# Minibinder design against ribosome-binding factor A

The target is ribosome-binding factor A from the Parcubacteria group.

Target sequence: MSLRQEKVSSSIKRVAGEYLKEKAGRESMITAIRADIGRDLKNSTVYVTVFPEEKETEALNFLKRKRGDFREFFKSRIKLKTVPFFDFKIDMGEKYRQRIEEISEKF

Starting binder sequence: SKEEAEEQLKQFKQFLEELVEVAEEIMKFNAKNNSEDTKKEAVELLKLMLKVSKKTYKRLYKELSDKEKRTKKKLKKILKEFNKRLEEYIAEIQ

Folding the sequences together gives this model.
Amino acid sequence: MSLRQEKVSSSIKRVAGEYLKEKAGRESMITAIRADIGRDLKNSTVYVTVFPEEKETEALNFLKRKRGDFREFFKSRIKLKTVPFFDFKIDMGEKYRQRIEEISEKF
Amino acid sequence: SKEEAEEQLKQFKQFLEELVEVAEEIMKFNAKNNSEDTKKEAVELLKLMLKVSKKTYKRLYKELSDKEKRTKKKLKKILKEFNKRLEEYIAEIQ
Repeated sequence: MSLRQEKVSSSIKRVAGEYLKEKAGRESMITAIRADIGRDLKNSTVYVTVFPEEKETEALNFLKRKRGDFREFFKSRIKLKTVPFFDFKIDMGEKYRQRIEEISEKF
Repeated sequence: SKEEAEEQLKQFKQFLEELVEVAEEIMKFNAKNNSEDTKKEAVELLKLMLKVSKKTYKRLYKELSDKEKRTKKKLKKILKEFNKRLEEYIAEIQ
């Protein structure tokens, strides 16, 4: 991944964190873990975890409905020549890692 | 005491059962996605389970009195069965 892609991805993660803090409900916690970005900077996915896990589907459905709103929020904070279209997905690797660590800490 | 050893065995069994549940979810997720990145991540997670289960086993083994030979043998047996299952999952992915 290029230095430019890394810089843009870092900005996307940071702004997603700000957005989630503003828009997150009190019933669940949604955390931005990482973001990717294509080499052409046209498409990006923000990967999240959700606590509690029971709220995961609801949270993801909410975020997918908010993709356009997030894009406008991002535009207001970051000036890019080409602003990517965003998607949201669960970071399954981080989800399972966290669950394994929680089990280990409990025992 | 005998009571304490029995409780430690019960807790270790529960600990391994919870890890198996996560391993089964990882296997389902890997089967559904079947990408090289997903396979690599699944194997890394299963290996993490092997590491944490061994660490917990060693701690419990050290905490048990040498008089609790039956319990120590049971801990080793159930860990061995757990490890075999996870190794089979890893082989299935690779």

Every structure and binding effect here is a computational prediction, with no experimental measurement behind it.

## Around the target's Y96 and its C-terminal end

Each mutant is compared with the template, the leading design at that point, which is initially the starting binder. As a variant of the template, I26W is predicted to be an equally effective binder. I26, on the binder's first helix, rests against the target's Y96. Tryptophan keeps that contact and reaches target M92 and G93, while binder E25 gains a hydrogen bond to Y96. The larger ring fits without evident benefit, so I26 stays.

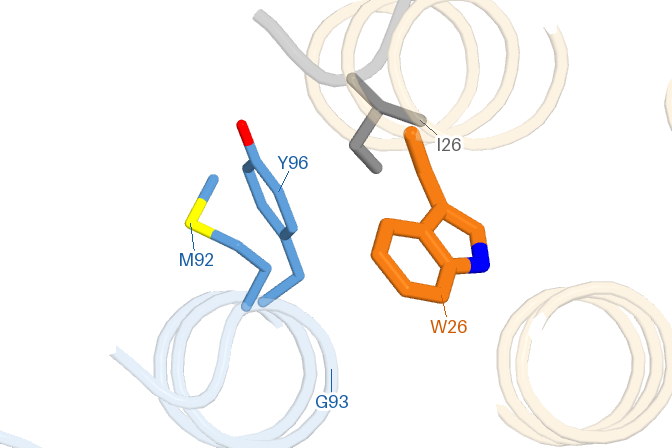
I26W beside target M92, G93 and Y96, with the old side chain in gray, the new one in orange and target residues in blue. In every panel, a dashed line is a polar contact in that particular model; only those that persist from model to model count as bonds in the text.

The model says R59N leaves the interface about as strong as before. R59, on the binder's second helix, donates a hydrogen bond to the backbone of F107, the target's last residue. The shorter asparagine makes no lasting contact, and binder V22 also loses target R99. The hydrogen bond seems dispensable, and the template is unchanged.

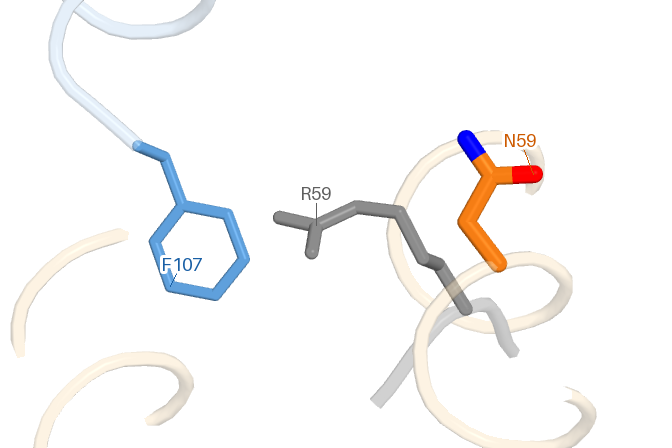
R59N near target F107.

With E25Q+L48I, the template is expected to be matched as a binder. Q25 stays against target Y96 but, being neutral, gives up the salt bridge to R99. On the second helix, L48 lies against target I100, whereas isoleucine only grazes R97 and I100. The pair is tolerated but not kept.

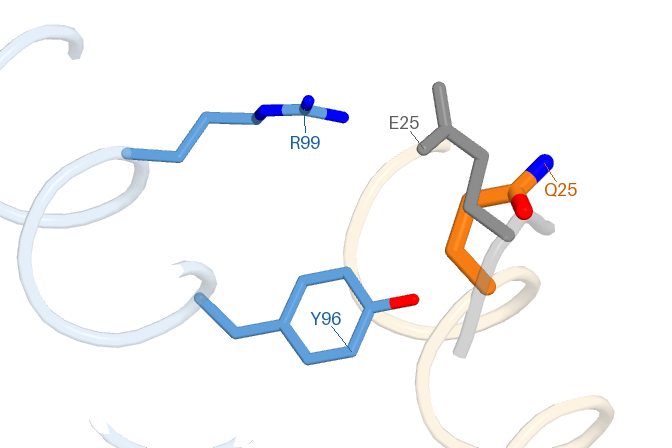
E25Q with target Y96 and R99.

E18D, placed in the template, leaves predicted binding where it was. E18, on the first helix, contacts target I103 and F107 and forms a salt bridge with K106. Aspartate has the same charge but less reach, and holds only I103. The K106 pairing apparently adds little, as is common for salt bridges exposed to water. E18 remains.

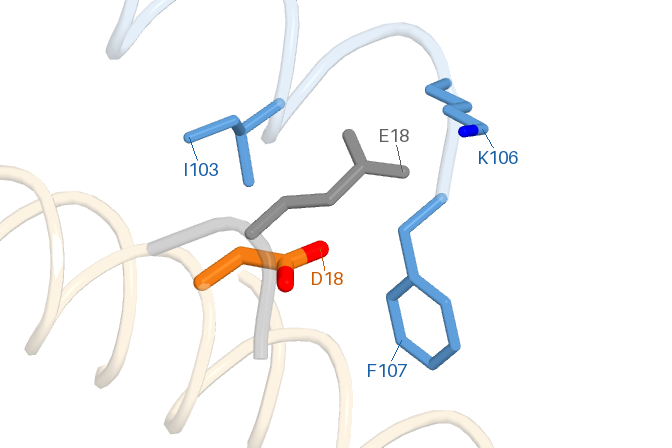
E18D with target I103, K106 and F107.

The F15A mutant is predicted to be a stronger binder than the template. F15, on the first helix, lies against target I103 and F107. Alanine retains only F107, but binder L19 now reaches target I100 as well as I103. Removing the ring may let the helix settle more snugly against the target's nonpolar face. F15A becomes the template.

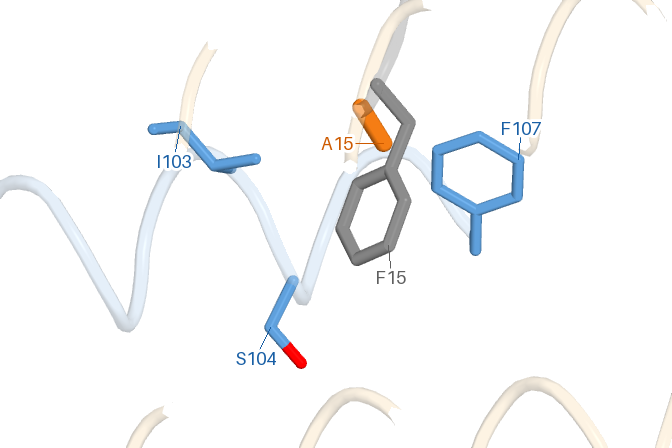
F15A with target I103, S104 and F107.

## Along the target helix from G93 to F107

According to the model, L45F+L48R greatly weakens the interface. L45, on the second helix, sits against target Y96, R97 and I100. Phenylalanine keeps these and adds G93, while R48 only brushes the I100 that leucine covered. Binder Q11, F29 and E41 lose contact with target F107, Y96 and G93, respectively. The ring may wedge the surfaces apart, and arginine is a poor partner for nonpolar I100 and positive R97. Either could be responsible, and both are dropped.

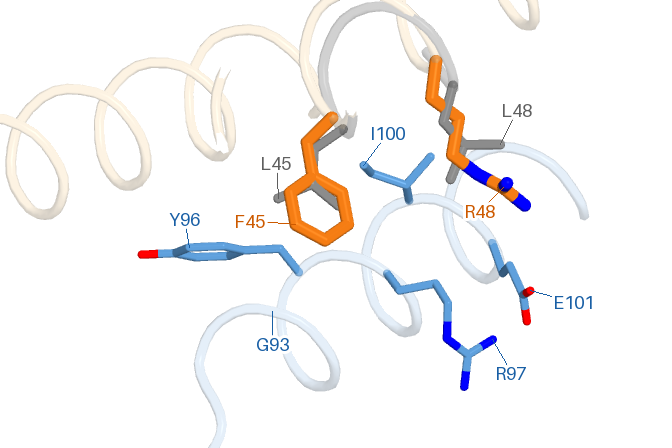
L45F+L48R with target G93, Y96, R97, I100 and E101.

With Q8L+R59K, predicted binding is level with the template. Binder position 8, on the first helix, makes no sustained contact as either glutamine or leucine. K59 preserves the hydrogen bond to the target's F107 backbone and also leans against that residue. Lysine seems an adequate substitute for arginine, but the pair is not adopted.

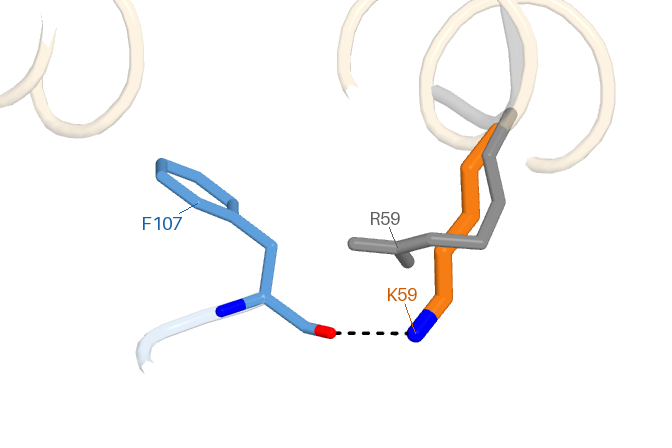
R59K beside target F107.

Placing L19F+L45Q in the template shifts predicted binding unfavorably. F19 keeps leucine's contacts with target I100 and I103 and extends to F107. Q45 hydrogen-bonds to the target's G93 backbone and stays against Y96 and I100, but leaves R97. Around target F107, binder V52 gains contact while Q11 loses it and R59 loses its hydrogen bond. Added bulk at 19 could undo the fit gained with A15, though the glutamine may also be at fault. Neither is kept.

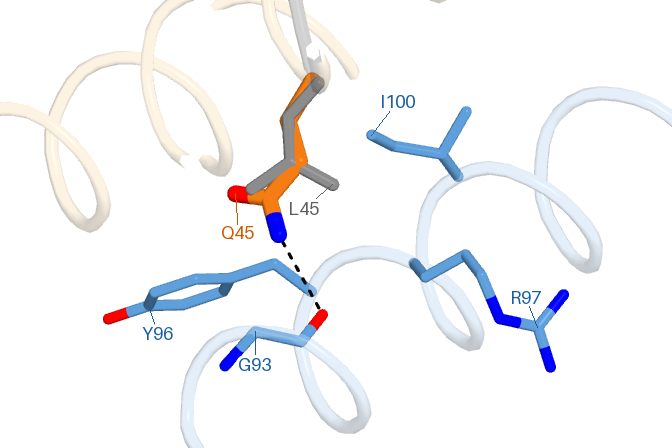
L45Q with target G93, Y96, R97 and I100.

As a variant of the template, D37Q+L45N is a stronger binder in the prediction. On the second helix, D37 has no stable target contact, whereas Q37 rests against R34 on a target strand. Binder E41 also gains a salt bridge to R34. N45 gives up target Y96, keeps R97 and I100, and hydrogen-bonds to the G93 backbone. Glycine leaves the backbone accessible, which plausibly suits a compact amide, although this mutant cannot separate the two replacements. The template is now F15A+D37Q+L45N.

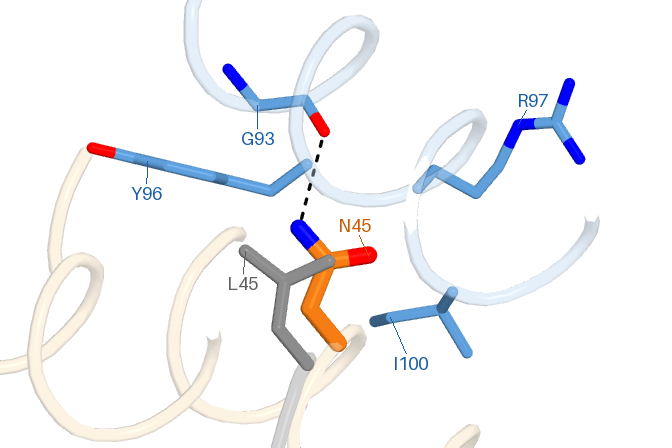
L45N with target G93, Y96, R97 and I100.

## The flanks at target R99, K106 and R34

The model finds that V22I+E24N leaves interface strength essentially unchanged. On the first helix, V22 contacts target Y96 and R99, and the larger isoleucine adds I100. Binder position 24 stays clear of the target as either residue. There seems to be room for another carbon at 22 but little reward for it, and the template stands.

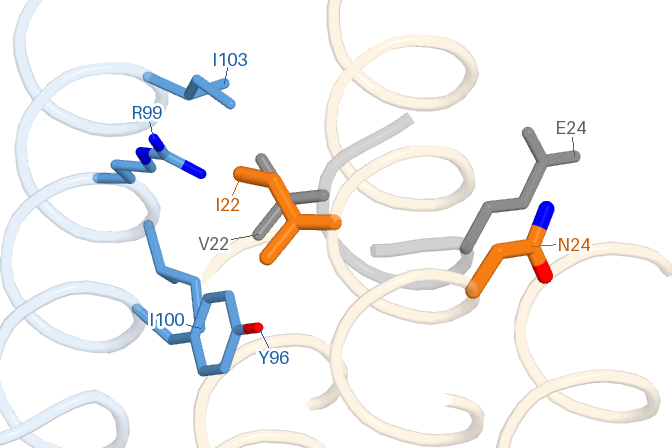
V22I+E24N with target Y96, R99, I100 and I103.

If E18M+T56I goes in, the template is expected to be equaled as a binder. M18 keeps target I103 and trades the K106 salt bridge for contact with F107. On the second helix, T56 only skims F107, while isoleucine sits firmly against it. Binder Q14 also gains F107, and V52 gains I100. The extra nonpolar coverage gives no net advantage and is not carried forward.

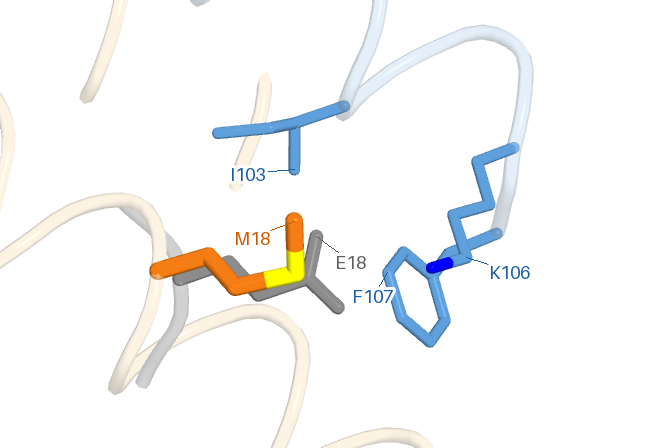
E18M with target I103, K106 and F107.

E41D has no appreciable effect on the template's predicted binding. E41 lies against target G93, between the attractive charge of R34 and the repulsive charge of D91. The shorter aspartate loses the R34 salt bridge while remaining near G93 and D91. That bridge is therefore unlikely to be the main benefit of D37Q+L45N. E41 is retained.

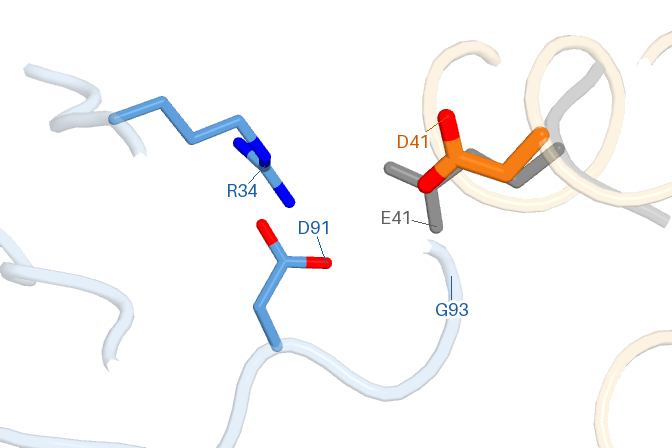
E41D with target R34, D91 and G93.

## The target's G93–Y96 patch and the outer edges

The N45S+R59N mutant is predicted to be a far weaker binder than the template. Serine loses the hydrogen bond to target G93 and only grazes G93, Y96 and I100. N59 gives up what is by now a faint contact with F107. Binder L48 gains target R97, but V22 and F29 lose Y96, and Q37 loses R34. Since R59N alone is neutral in the starting binder, the likelier cause is serine, which may be too short to fill the site and bond to the backbone. The mutant is discarded.

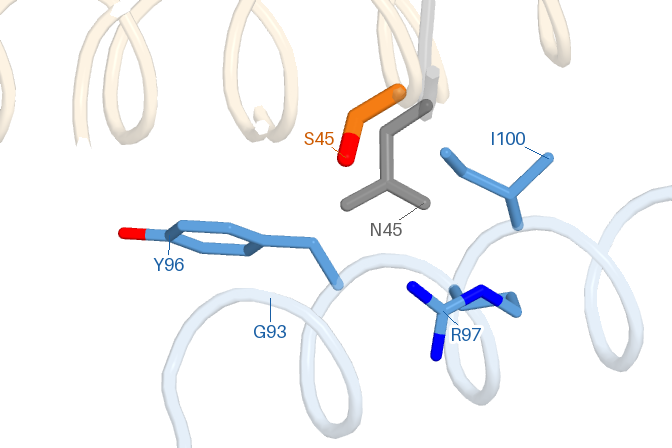
N45S with target G93, Y96, R97 and I100.

The model says K28A preserves the strength of the interface. Neither lysine nor alanine at this first-helix position holds a target contact. Binder V22 loses target R99, with no evident cost. The template keeps K28.

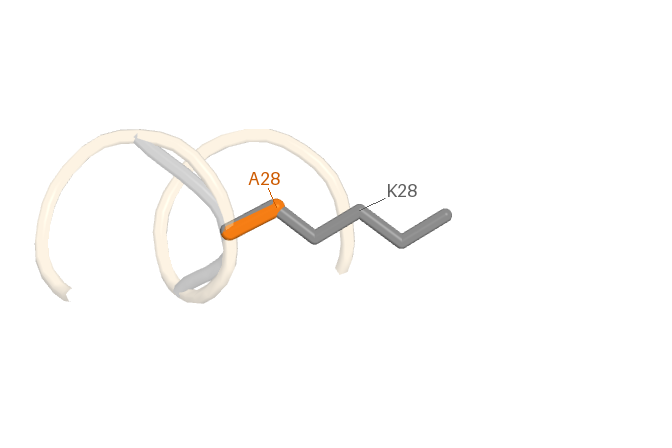
K28A, with no target residue close enough to be drawn.

With E18D+I26E, the template is expected to remain the better binder. D18 again keeps target I103 and loses the K106 salt bridge, a change that is harmless in the starting binder. E26 still lies against target Y96, but puts a carboxylate where a nonpolar side chain was. The cost of shielding that charge from water is the more probable explanation, though I26E is not tested alone. Both replacements are set aside.

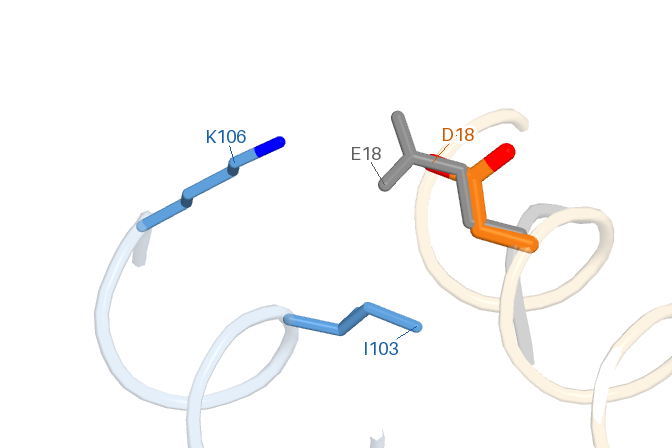
E18D with target I103 and K106.

R59K, placed alone in the template, leaves predicted binding about the same. Lysine hydrogen-bonds to the backbone of target F107, which arginine now only brushes. Gaining this bond appears to matter as little as losing it does in the starting binder, so R59 stays.

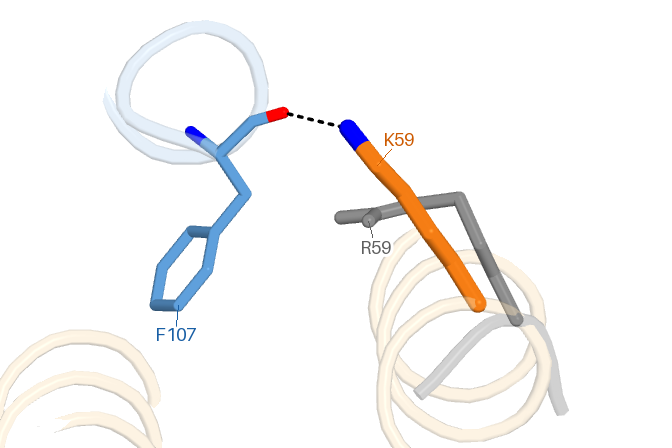
R59K next to target F107.

As a variant of the template, E41S is computed to bind equally well. Serine makes only light contact with target G93 and removes both the attraction to R34 and the repulsion from D91. Those effects could cancel, but the neutral result for E41D suggests more simply that this position contributes little. The template is unchanged.

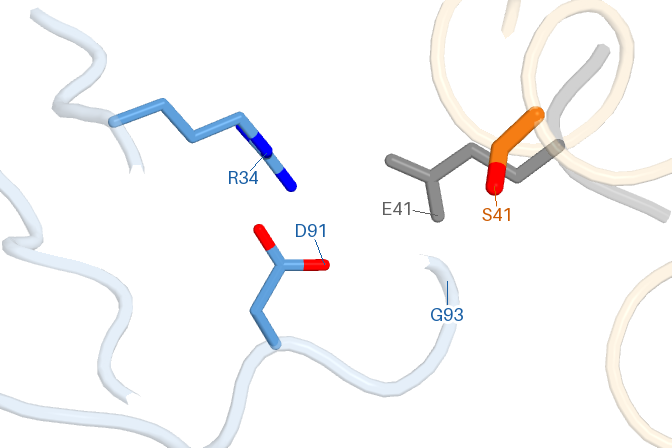
E41S with target R34, D91 and G93.

The model says N45L weakens the interface. Restoring leucine recovers contact with target Y96 and keeps R97 and I100, but cannot supply the hydrogen bond to G93. Binder V22 loses Y96, and both Q37 and E41 lose target R34. This single replacement shows that asparagine is favored over leucine even with Q37 present, perhaps because it sets the second helix in a position that also reaches R34. N45 is kept.

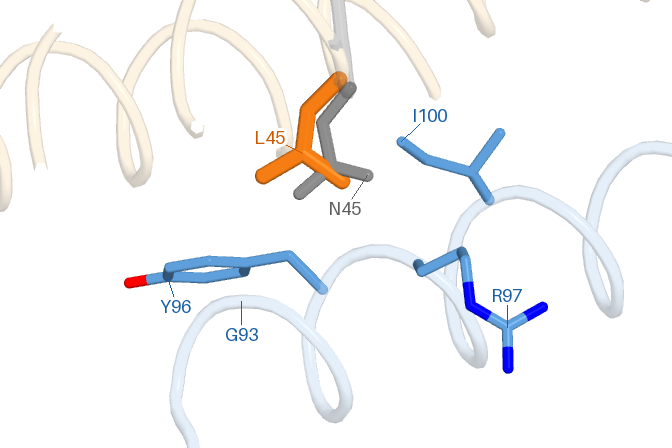
N45L with target G93, Y96, R97 and I100.

## The whole interface

The best design is F15A+D37Q+L45N. It is predicted to bind far better than the starting design, and its interface is modelled with confidence.

Final binder sequence: SKEEAEEQLKQFKQALEELVEVAEEIMKFNAKNNSEQTKKEAVENLKLMLKVSKKTYKRLYKELSDKEKRTKKKLKKILKEFNKRLEEYIAEIQ

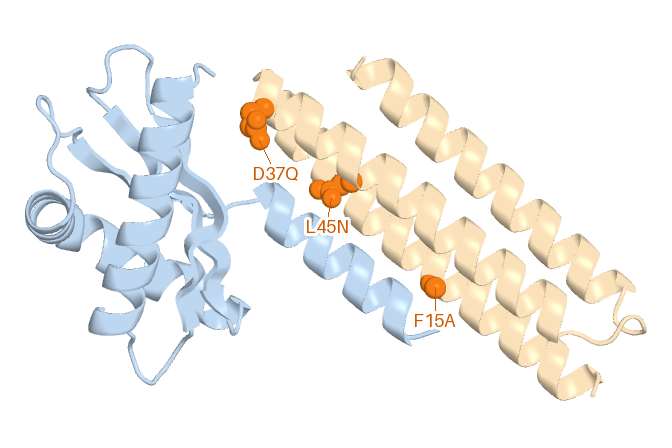
The final complex, with the target in pale blue, the binder in pale orange and the side chains that differ from the start as orange spheres.

The predictions favor a close fit of two binder helices along the target's M92–F107 stretch. The best-supported choices are a small residue at binder position 15, facing target F107, and asparagine at 45, bonding to the G93 backbone while contacting R97 and I100. Leucine at 45 is weaker, and mutants with glutamine, serine or phenylalanine there also lose ground, though each carries a second replacement. Glutamine at 45 makes the same hydrogen bond, so that bond alone does not guarantee a gain. Q37 reaches target R34, but its own contribution is not established.

Around these positions, the favored surface is nonpolar. Binder L19, L48 and M49 cover target I100, with L19 also against I103 and V52 against S104. Binder V22, I26 and F29 surround target Y96. Charge at 26 or 48 and aromatic bulk at 19 or 45 are best avoided, on the evidence of double mutants.

The edges are permissive. The salt bridges from binder E18, E25 and E41 and the hydrogen bond from position 59 can each be lost with little predicted effect, and larger nonpolar residues at 22, 26 and 56 bring no clear gain. In these predictions, the target rewards side chains of the right size and polarity more than it rewards added contacts.